Engineer: The target is a bacterial DUF1398 domain-containing protein: MFKLTEIDDVLNNLGDHADFATIAKKEADLGVQHFQYDVATGATTYFGENGYLVERRTNGLAVRVAREEDAAAVEQIAKQYIAGQLALADAVKQFAKAGCQAWTANLKRHIVDFSGDEGKIMAAVTF

The starting minibinder is: MELKFKGALISESANYPNGRFREFIAVPLEFREELEEAIEEFVEDLLKELNVEEYEEEKIRKNLYLIRVGDVEIVVKELEGLIIVTVER

A model of the two together, with the target as the first chain:
Amino acid sequence: MFKLTEIDDVLNNLGDHADFATIAKKEADLGVQHFQYDVATGATTYFGENGYLVERRTNGLAVRVAREEDAAAVEQIAKQYIAGQLALADAVKQFAKAGCQAWTANLKRHIVDFSGDEGKIMAAVTF
Amino acid sequence: MELKFKGALISESANYPNGRFREFIAVPLEFREELEEAIEEFVEDLLKELNVEEYEEEKIRKNLYLIRVGDVEIVVKELEGLIIVTVER
């Protein structure tokens, strides 16, 4: 079972510009199966085996999400973010403006779903 | 002071080097009413402990709301059949 401190170590050791796939691999090595980042709170919920979870909050990244949804914008931002062309803080601001409320990374299937209101999937990107 | 709930599936806390403290619990949806009562009692206790007259509550979306008591922030989120409560101070 992975601990909050182990997740912190992965994120702190890789810095702001580590690409998504590199971070995801380290998290999967700890036993994370999927996680959801929540734009409104800046919190990530990491899920492991047998219903295990850890909640991690990133200070200073909580952003109000626009009511208007722009799936085309979310897809463009998502491709940039997953490819390592946007840092998390910049990506979060753009996602919020486009109506993206959260994203869920499946670390077994290597896919990230970006969702809006009521969990509606706005874009999906592989990594 | 810690938020405790007998029905919690997961409970974890951490002290950060900057002196901040964070804890969370994860509770099945079936205990929603009991958990809401426990949160209300916890907020009342925080008001007394921190000597604060009022708290703020904000509903962000259907399954997400915040409570602020002084410098303490409580986040209540529903996700994947669970209510996740995070307290940060």
């Amino acid at each position: 079972m992975f601990k909050l401190t182990e997740i912190d170590d992965v994120l702190n050791n890789l810095g702001d510009h580590a690409d998504f796939a590199t971070i995801a691999k380290k998290e999967a090595d700890l036993g994370v199966q999927h996680f959801q980042y929540d734009v409104a709170t800046g919190a990530t919920t990491y899920f492991g085996e047998n219903g295990y979870l850890v909640e991690r909050r990133t200070n200073g990244l909580a952003v109000r999400v626009a009511r208007e949804e722009d799936a085309a914008a979310v897809e463009q931002i998502a491709k940039q973010y997953i490819a390592g062309q946007l840092a998390l803080a910049d990506a979060v601001k753009q996602f919020a403006k486009a109506g993206c409320q959260a994203w869920t990374a499946n670390l077994k299937r290597h896919i990230v779903d970006f969702s809006g209101d009521e969990g509606k999937i706005m874009a999906a990107v592989t990594f | 002071m810690e938020l405790k709930f007998k029905g919690a599936l997961i409970s974890e806390s951490a002290n950060y080097p900057n002196g901040r403290f964070r804890e969370f619990i994860a509770v099945p949806l079936e205990f929603r009413e009991e958990l809401e009562e426990a949160i209300e009692e916890f907020v009342e206790d925080l008001l007394k402990e921190l000597n604060v007259e009022e708290y703020e509550e904000e509903k962000i979306r259907k399954n997400l709301y915040l409570i602020r008591v002084g410098d303490v922030e409580i986040v209540v989120k529903e996700l994947e059949g669970l209510i996740i409560v995070t307290v940060e101070r």

Analyst: Every structure here, and every gain, loss or lack of change, is computed rather than measured.

Engineer: Does Arg22Phe in the binder reduce its hold on the target?

Analyst: No, the predicted hold becomes firmer. Arg22, on the second strand, hydrogen-bonds to the backbone of target Arg57. Phe22 instead lies against target Leu4, Glu55, Arg56 and Arg57. Long charged side chains have hydrocarbon stems, which probably suit a nonpolar ring. This mutant becomes the working design.

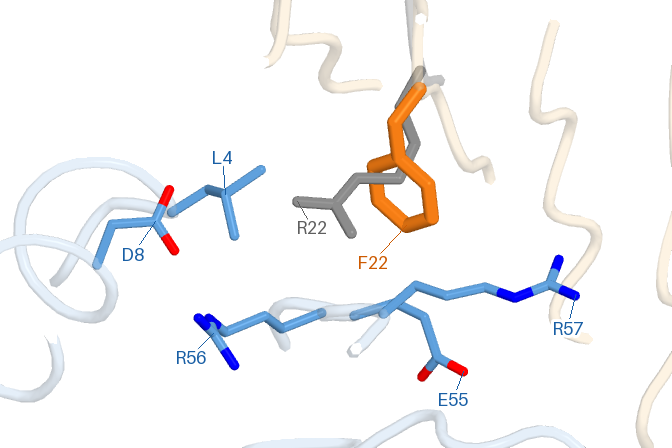
Arg22Phe, with the old side chain gray, the new one orange, and target Leu4, Asp8, Glu55, Arg56 and Arg57 blue. Here and below, any dashes link polar atoms that lie close in one sampled model; some don't hold up in repeat predictions, and the text doesn't count them.

Engineer: Does Ala14Val cost us anything in binding?

Analyst: No, it gains predicted binding. Ala14, on the first strand, only grazes target Leu4, whereas valine rests against Leu4 and Thr5 in a target helix, apparently filling spare room. Binder Glu12 also picks up contact with target Lys3. Val14 joins the working design.

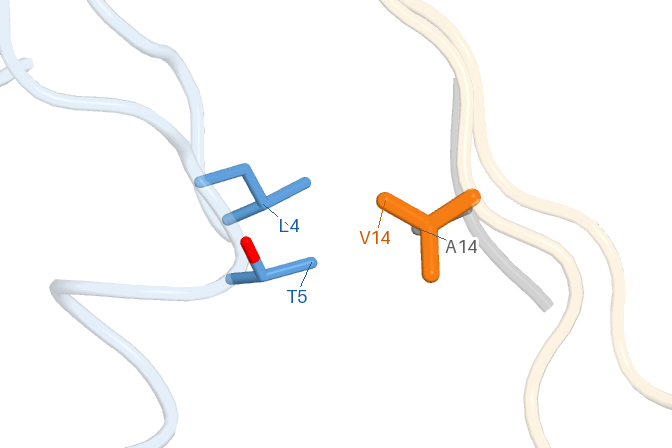
Ala14Val beside target Leu4 and Thr5.

Engineer: Characterise the effect of Arg61Thr.

Analyst: Unfavourable: modelled binding suffers. Arg61, on the third strand, forms a salt bridge with target Asp38, while the short, neutral threonine just brushes target Gln101. Binder Lys62 gains a bridge to target Glu118 and binder Val75 meets target Thr41, but these seem not to compensate. Arg61 stays.

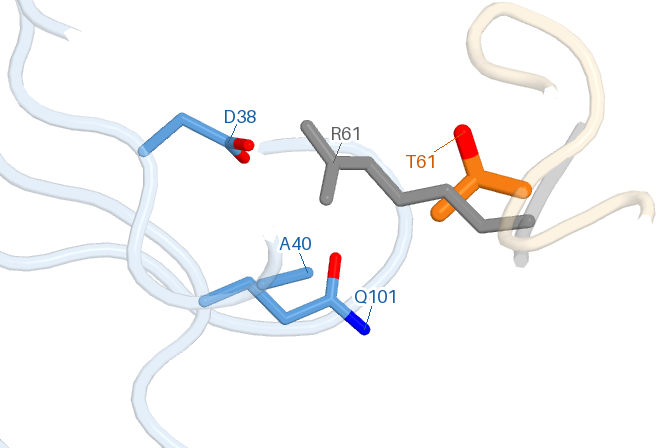
Arg61Thr with target Asp38, Ala40 and Gln101.

Engineer: So if I introduce Glu12Tyr, does binding go down?

Analyst: Yes, it is predicted to drop. Glu12, on the first strand, touches target Lys3 and Leu4 and hydrogen-bonds to the Leu4 backbone. Tyrosine retains only the packing against Leu4, so the missing bond may matter. Binder Tyr16 also loses its hydrogen bond to target Asp8, and binder Phe22 its contact with target Arg56. We keep Glu12.

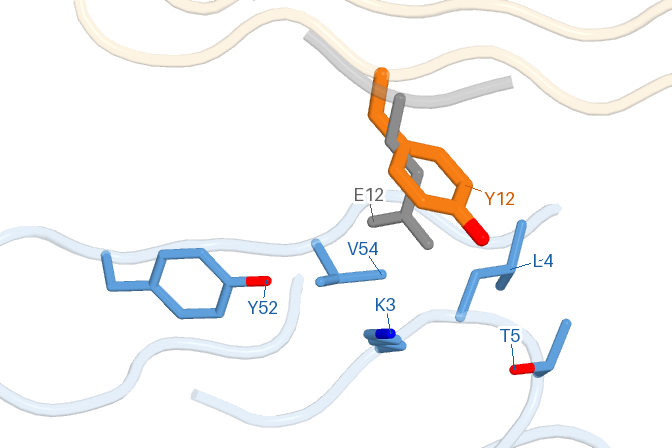
Glu12Tyr with target Lys3, Leu4, Thr5, Tyr52 and Val54.

Engineer: How do Tyr16Arg and Ile84His together affect recognition of the target?

Analyst: Predicted recognition suffers badly. Tyr16, on the first strand, packs against and hydrogen-bonds to target Asp8; arginine merely skims target Arg57. Ile84, on the sixth strand, sits against target Leu53 and Glu55; histidine keeps the former contact and turns the latter into a hydrogen bond. Binder Glu12 and Phe22 lose packing too. Either mutation could be responsible, and neither is kept.

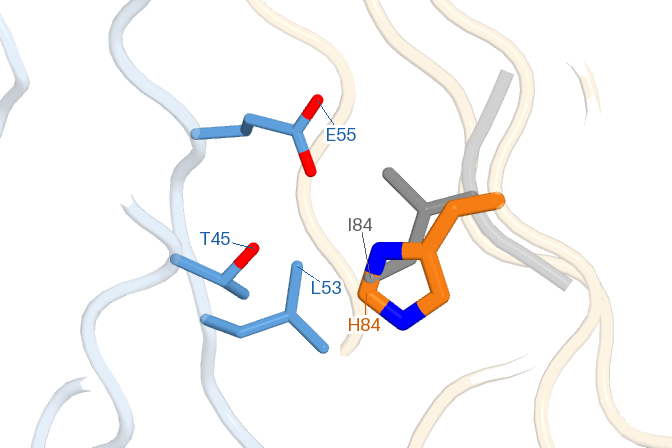
Ile84His with target Thr45, Leu53 and Glu55.

Engineer: Do Phe22Tyr and Val75Ser loosen the binder's hold?

Analyst: Yes, the computed hold is greatly reduced. Tyr22 still meets target Glu55, Arg56 and Arg57 but loses Leu4, perhaps because its hydroxyl shifts the ring. On the fifth strand, Val75 lightly touches target Thr41 and Arg57, and serine only Arg57. These small changes don't readily explain so large a drop, and the mutations aren't separated. Both are dropped.

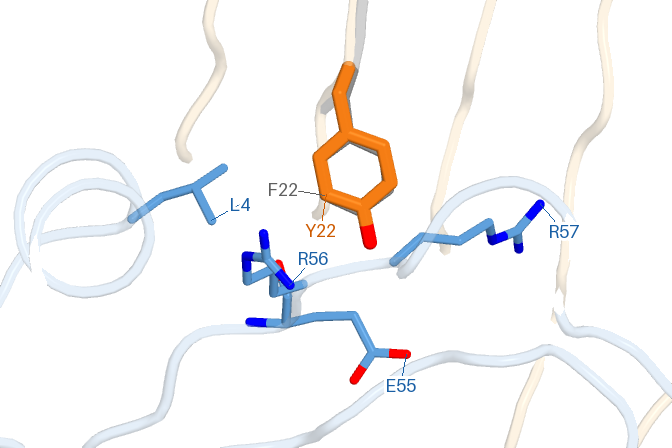
Phe22Tyr with target Leu4, Glu55, Arg56 and Arg57.

Engineer: Is there a binding cost to Ala26Met?

Analyst: No cost; predicted binding holds. Either side chain at this second-strand position rests on target Leu53, and binder Ile84 adds a contact with target Thr45. The extra length brings no clear benefit, so the working design retains alanine.

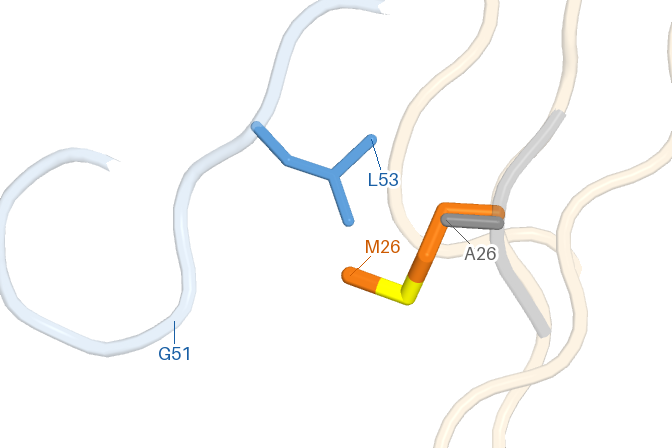
Ala26Met beside target Gly51 and Leu53.

Engineer: Characterise Ile10Tyr combined with Leu82Lys.

Analyst: Favourable: modelled binding improves. On the first strand, Ile10 contacts target Tyr52 and Leu53, while Tyr10 covers Gly51 and Tyr52. On the sixth, Leu82 scarcely reaches target Gly51 and Leu53, whereas Lys82 hydrogen-bonds to the Gly51 backbone and lies along Leu53. Lysine's long stem and polar tip plausibly suit this spot, though neither mutation can be credited alone. Both enter the working design.

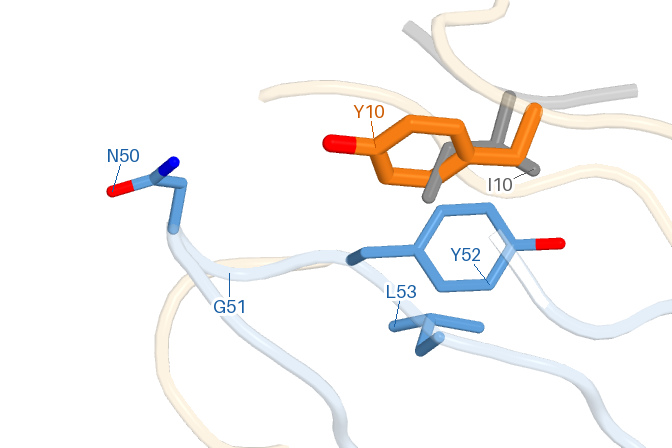
Ile10Tyr with target Asn50, Gly51, Tyr52 and Leu53.

Engineer: If I introduce Glu12Ile, does binding go down?

Analyst: Yes, it drops in the prediction. Isoleucine gives up glutamate's contacts with target Lys3 and Leu4, including the backbone hydrogen bond, and only grazes target Tyr52 and Val54. Binder Tyr10 trades target Gly51 for packing and a backbone hydrogen bond at Leu53. Both replacements for Glu12 lose the bond to Leu4, suggesting that it matters. Glutamate stays.

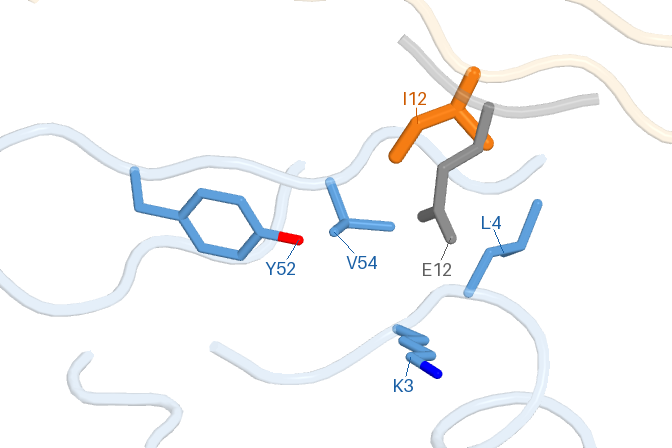
Glu12Ile with target Lys3, Leu4, Tyr52 and Val54.

Engineer: Help me understand what Ala26Leu does to recognition.

Analyst: Computed recognition suffers severely. Leucine touches target Leu53 as alanine does, but binder Lys82 loses both its Gly51 hydrogen bond and its Leu53 packing, and binder Tyr10 leaves target Gly51. A new salt bridge from binder Lys77 to target Asp38 doesn't rescue it. Since methionine is tolerated, albeit before Tyr10 and Lys82 are present, leucine's branched shape or crowding of those neighbours may be the problem. Ala26 remains.

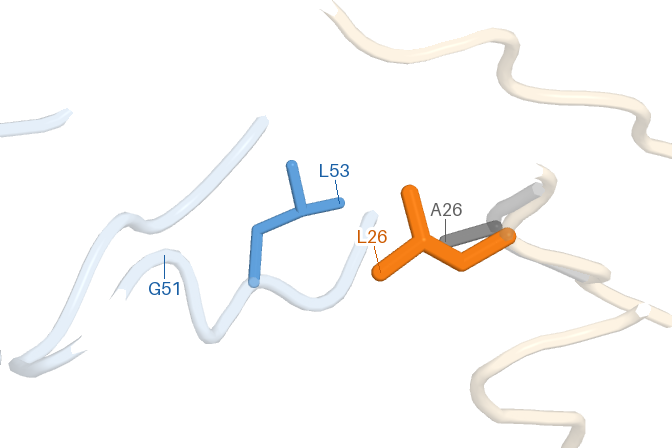
Ala26Leu beside target Gly51 and Leu53.

Engineer: Does Ile84Ala weaken the hold on the target?

Analyst: Yes, the predicted hold is much reduced. Alanine hardly reaches target Leu53 and Glu55, which isoleucine packs against. Binder Ala26 also loses target Leu53 and binder Leu79 loses target Gln36, while binder Tyr10 shifts from target Gly51 to Leu53. Isoleucine's bulk seems to support the surrounding interface, and we keep it.

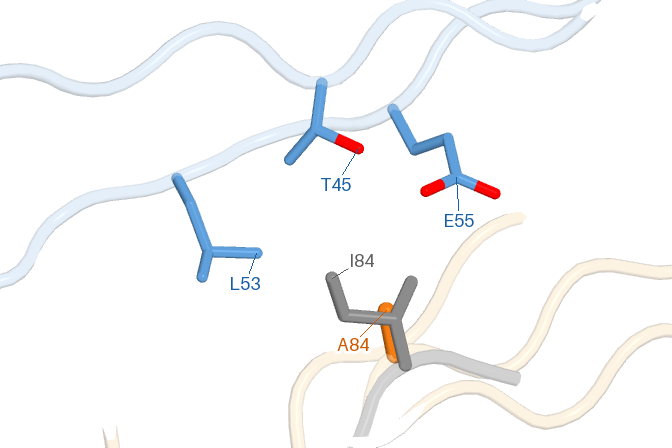
Ile84Ala with target Thr45, Leu53 and Glu55.

Engineer: Does Glu88Asp cost us any binding?

Analyst: No, binding is expected to hold. Both acids form a salt bridge from the sixth strand to target Arg57, whose flexibility probably accommodates the shorter one. The working design keeps Glu88.

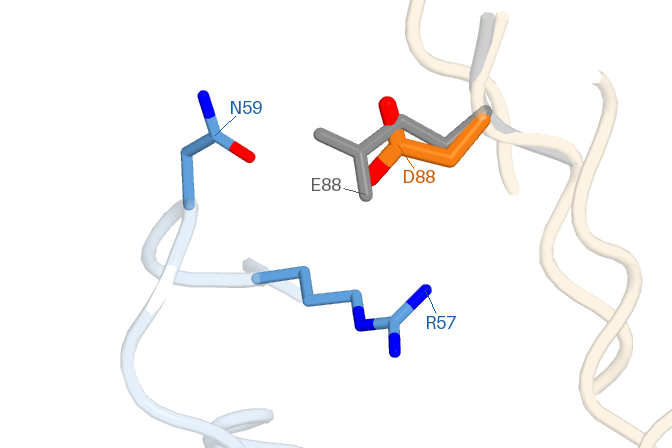
Glu88Asp beside target Arg57 and Asn59.

Engineer: Characterise the effect of Leu79Gln with Lys82Thr.

Analyst: Unfavourable: predicted binding suffers. Leu79, on the fifth strand, nestles against target Gln36, Thr45 and Phe47. Glutamine hydrogen-bonds to Gln36 and Thr45 but packs only against Gln36 and Phe47. Thr82 keeps target Leu53 and loses lysine's bond to the Gly51 backbone. That loss, or the cost of removing water from a polar amide, could explain the result. Neither mutation carries forward.

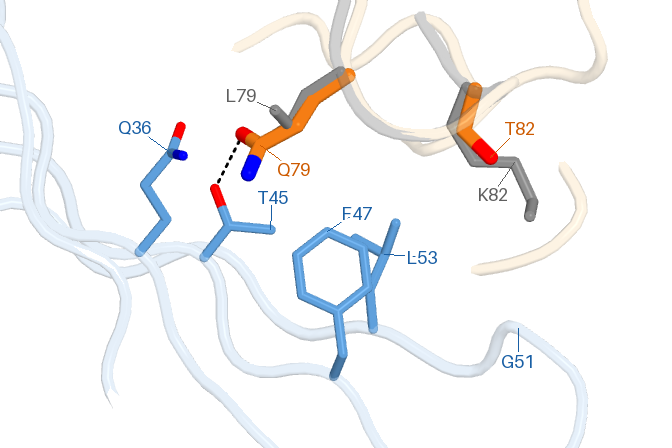
Leu79Gln and Lys82Thr with target Gln36, Thr45, Phe47, Gly51 and Leu53.

Engineer: So if I introduce Glu80Arg and Ile84Leu, does binding go down?

Analyst: Yes, modelled binding drops sharply. In a binder loop, Arg80 reproduces glutamate's hydrogen bond to target His34 and its packing against His34 and Phe47. Leu84 keeps target Leu53 but loses Glu55. Binder Tyr10, Ala26 and Leu79 each lose packing, although binder Lys77 gains a bridge to target Asp38. The resemblance to Ile84Ala suggests that shape matters at position 84, but the charge reversal may contribute. Both are set aside.

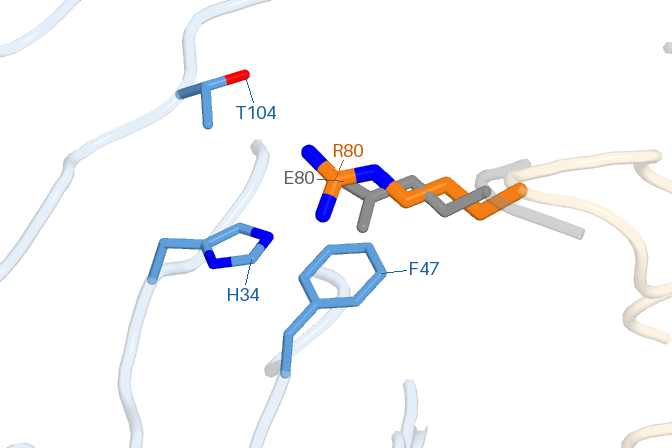
Glu80Arg with target His34, Phe47 and Thr104.

Engineer: What does Glu73Arg do to recognition?

Analyst: Predicted recognition looks essentially the same. Glu73, on the fifth strand, forms a salt bridge with target Arg57. Arginine puts a like charge near that residue but hydrogen-bonds to the backbone of target Thr41. The new bond may offset the loss, or the bridge may matter little. Glu73 stays.

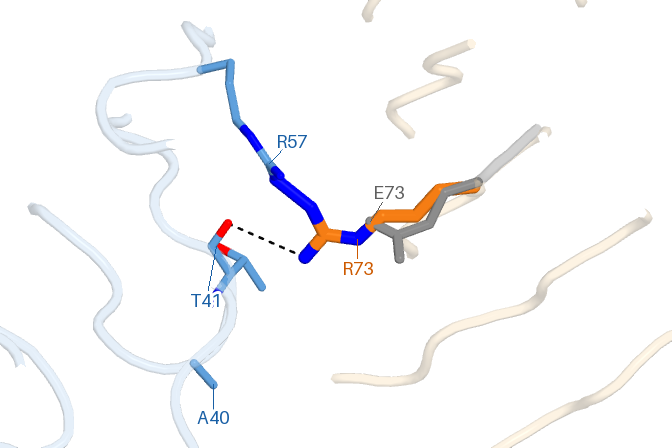
Glu73Arg with target Ala40, Thr41 and Arg57.

Engineer: Do Tyr16Asn and Glu80Gly reduce the binder's hold?

Analyst: Yes, the computed hold is reduced. Asn16 loses tyrosine's hydrogen bond to target Asp8 and just brushes target Arg57. Gly80, lacking a side chain, loses target His34 and barely reaches Phe47. Binder Tyr10 also leaves target Gly51, and binder Phe24 leaves target Leu53. Lost reach at either position could be the cause, so neither takes the blame alone. Both are rejected.

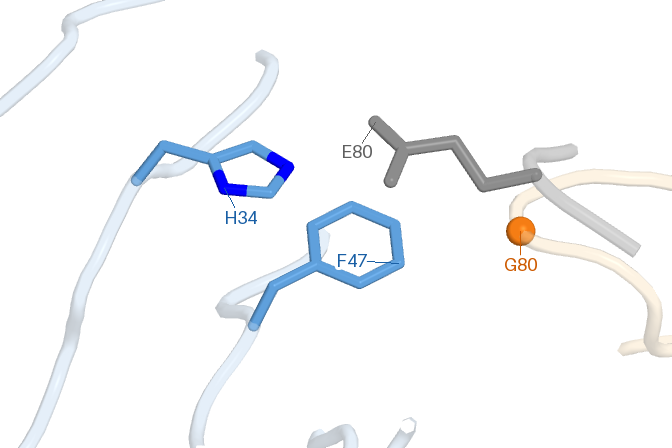
Glu80Gly beside target His34 and Phe47.

Engineer: Which design ranks highest overall?

Analyst: The working design carrying Ile10Tyr, Ala14Val, Arg22Phe and Leu82Lys. It ranks far above the start, and its interface is confidently predicted.

Its sequence is: MELKFKGALYSESVNYPNGRFFEFIAVPLEFREELEEAIEEFVEDLLKELNVEEYEEEKIRKNLYLIRVGDVEIVVKELEGKIIVTVER

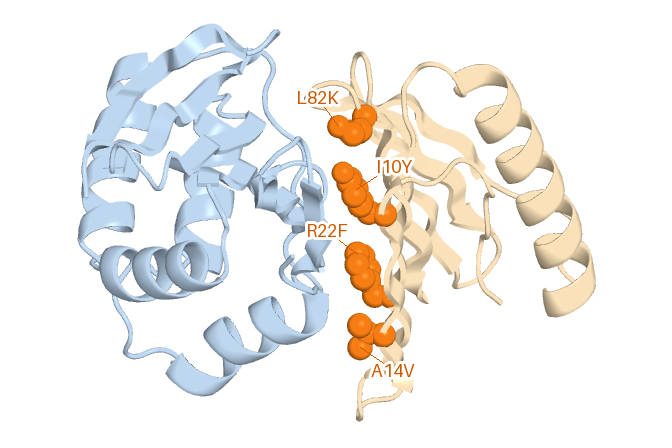
The whole complex, with the target pale blue, the binder pale orange and side chains that differ from the start as orange spheres.

Engineer: What does this target want from a binder?

Analyst: The predictions favour well-fitted nonpolar side chains along the target strand from Leu53 to Arg57 and against Leu4. The binder supplies Phe22, Val14 and Ile84, along with Phe24, which is never varied. They also favour Tyr10 and Lys82 as a pair around target Gly51.

Among polar contacts, they favour binder Glu12 reaching the backbone of target Leu4, and binder Arg61 pairing with target Asp38. Binder Tyr16, Leu79 and Glu80 look worth retaining, though that evidence comes only from double mutants. Near target Arg57 there is more freedom, since the binder tolerates a shorter acid at 88 or arginine at 73.

On the binder, the predictions argue against shrinking Ile84 to alanine, putting leucine at 26, replacing Glu12 with a bulky uncharged residue, or exchanging Arg61 for a short neutral one. An added hydrogen bond doesn't assure better predicted binding when existing packing is lost alongside it.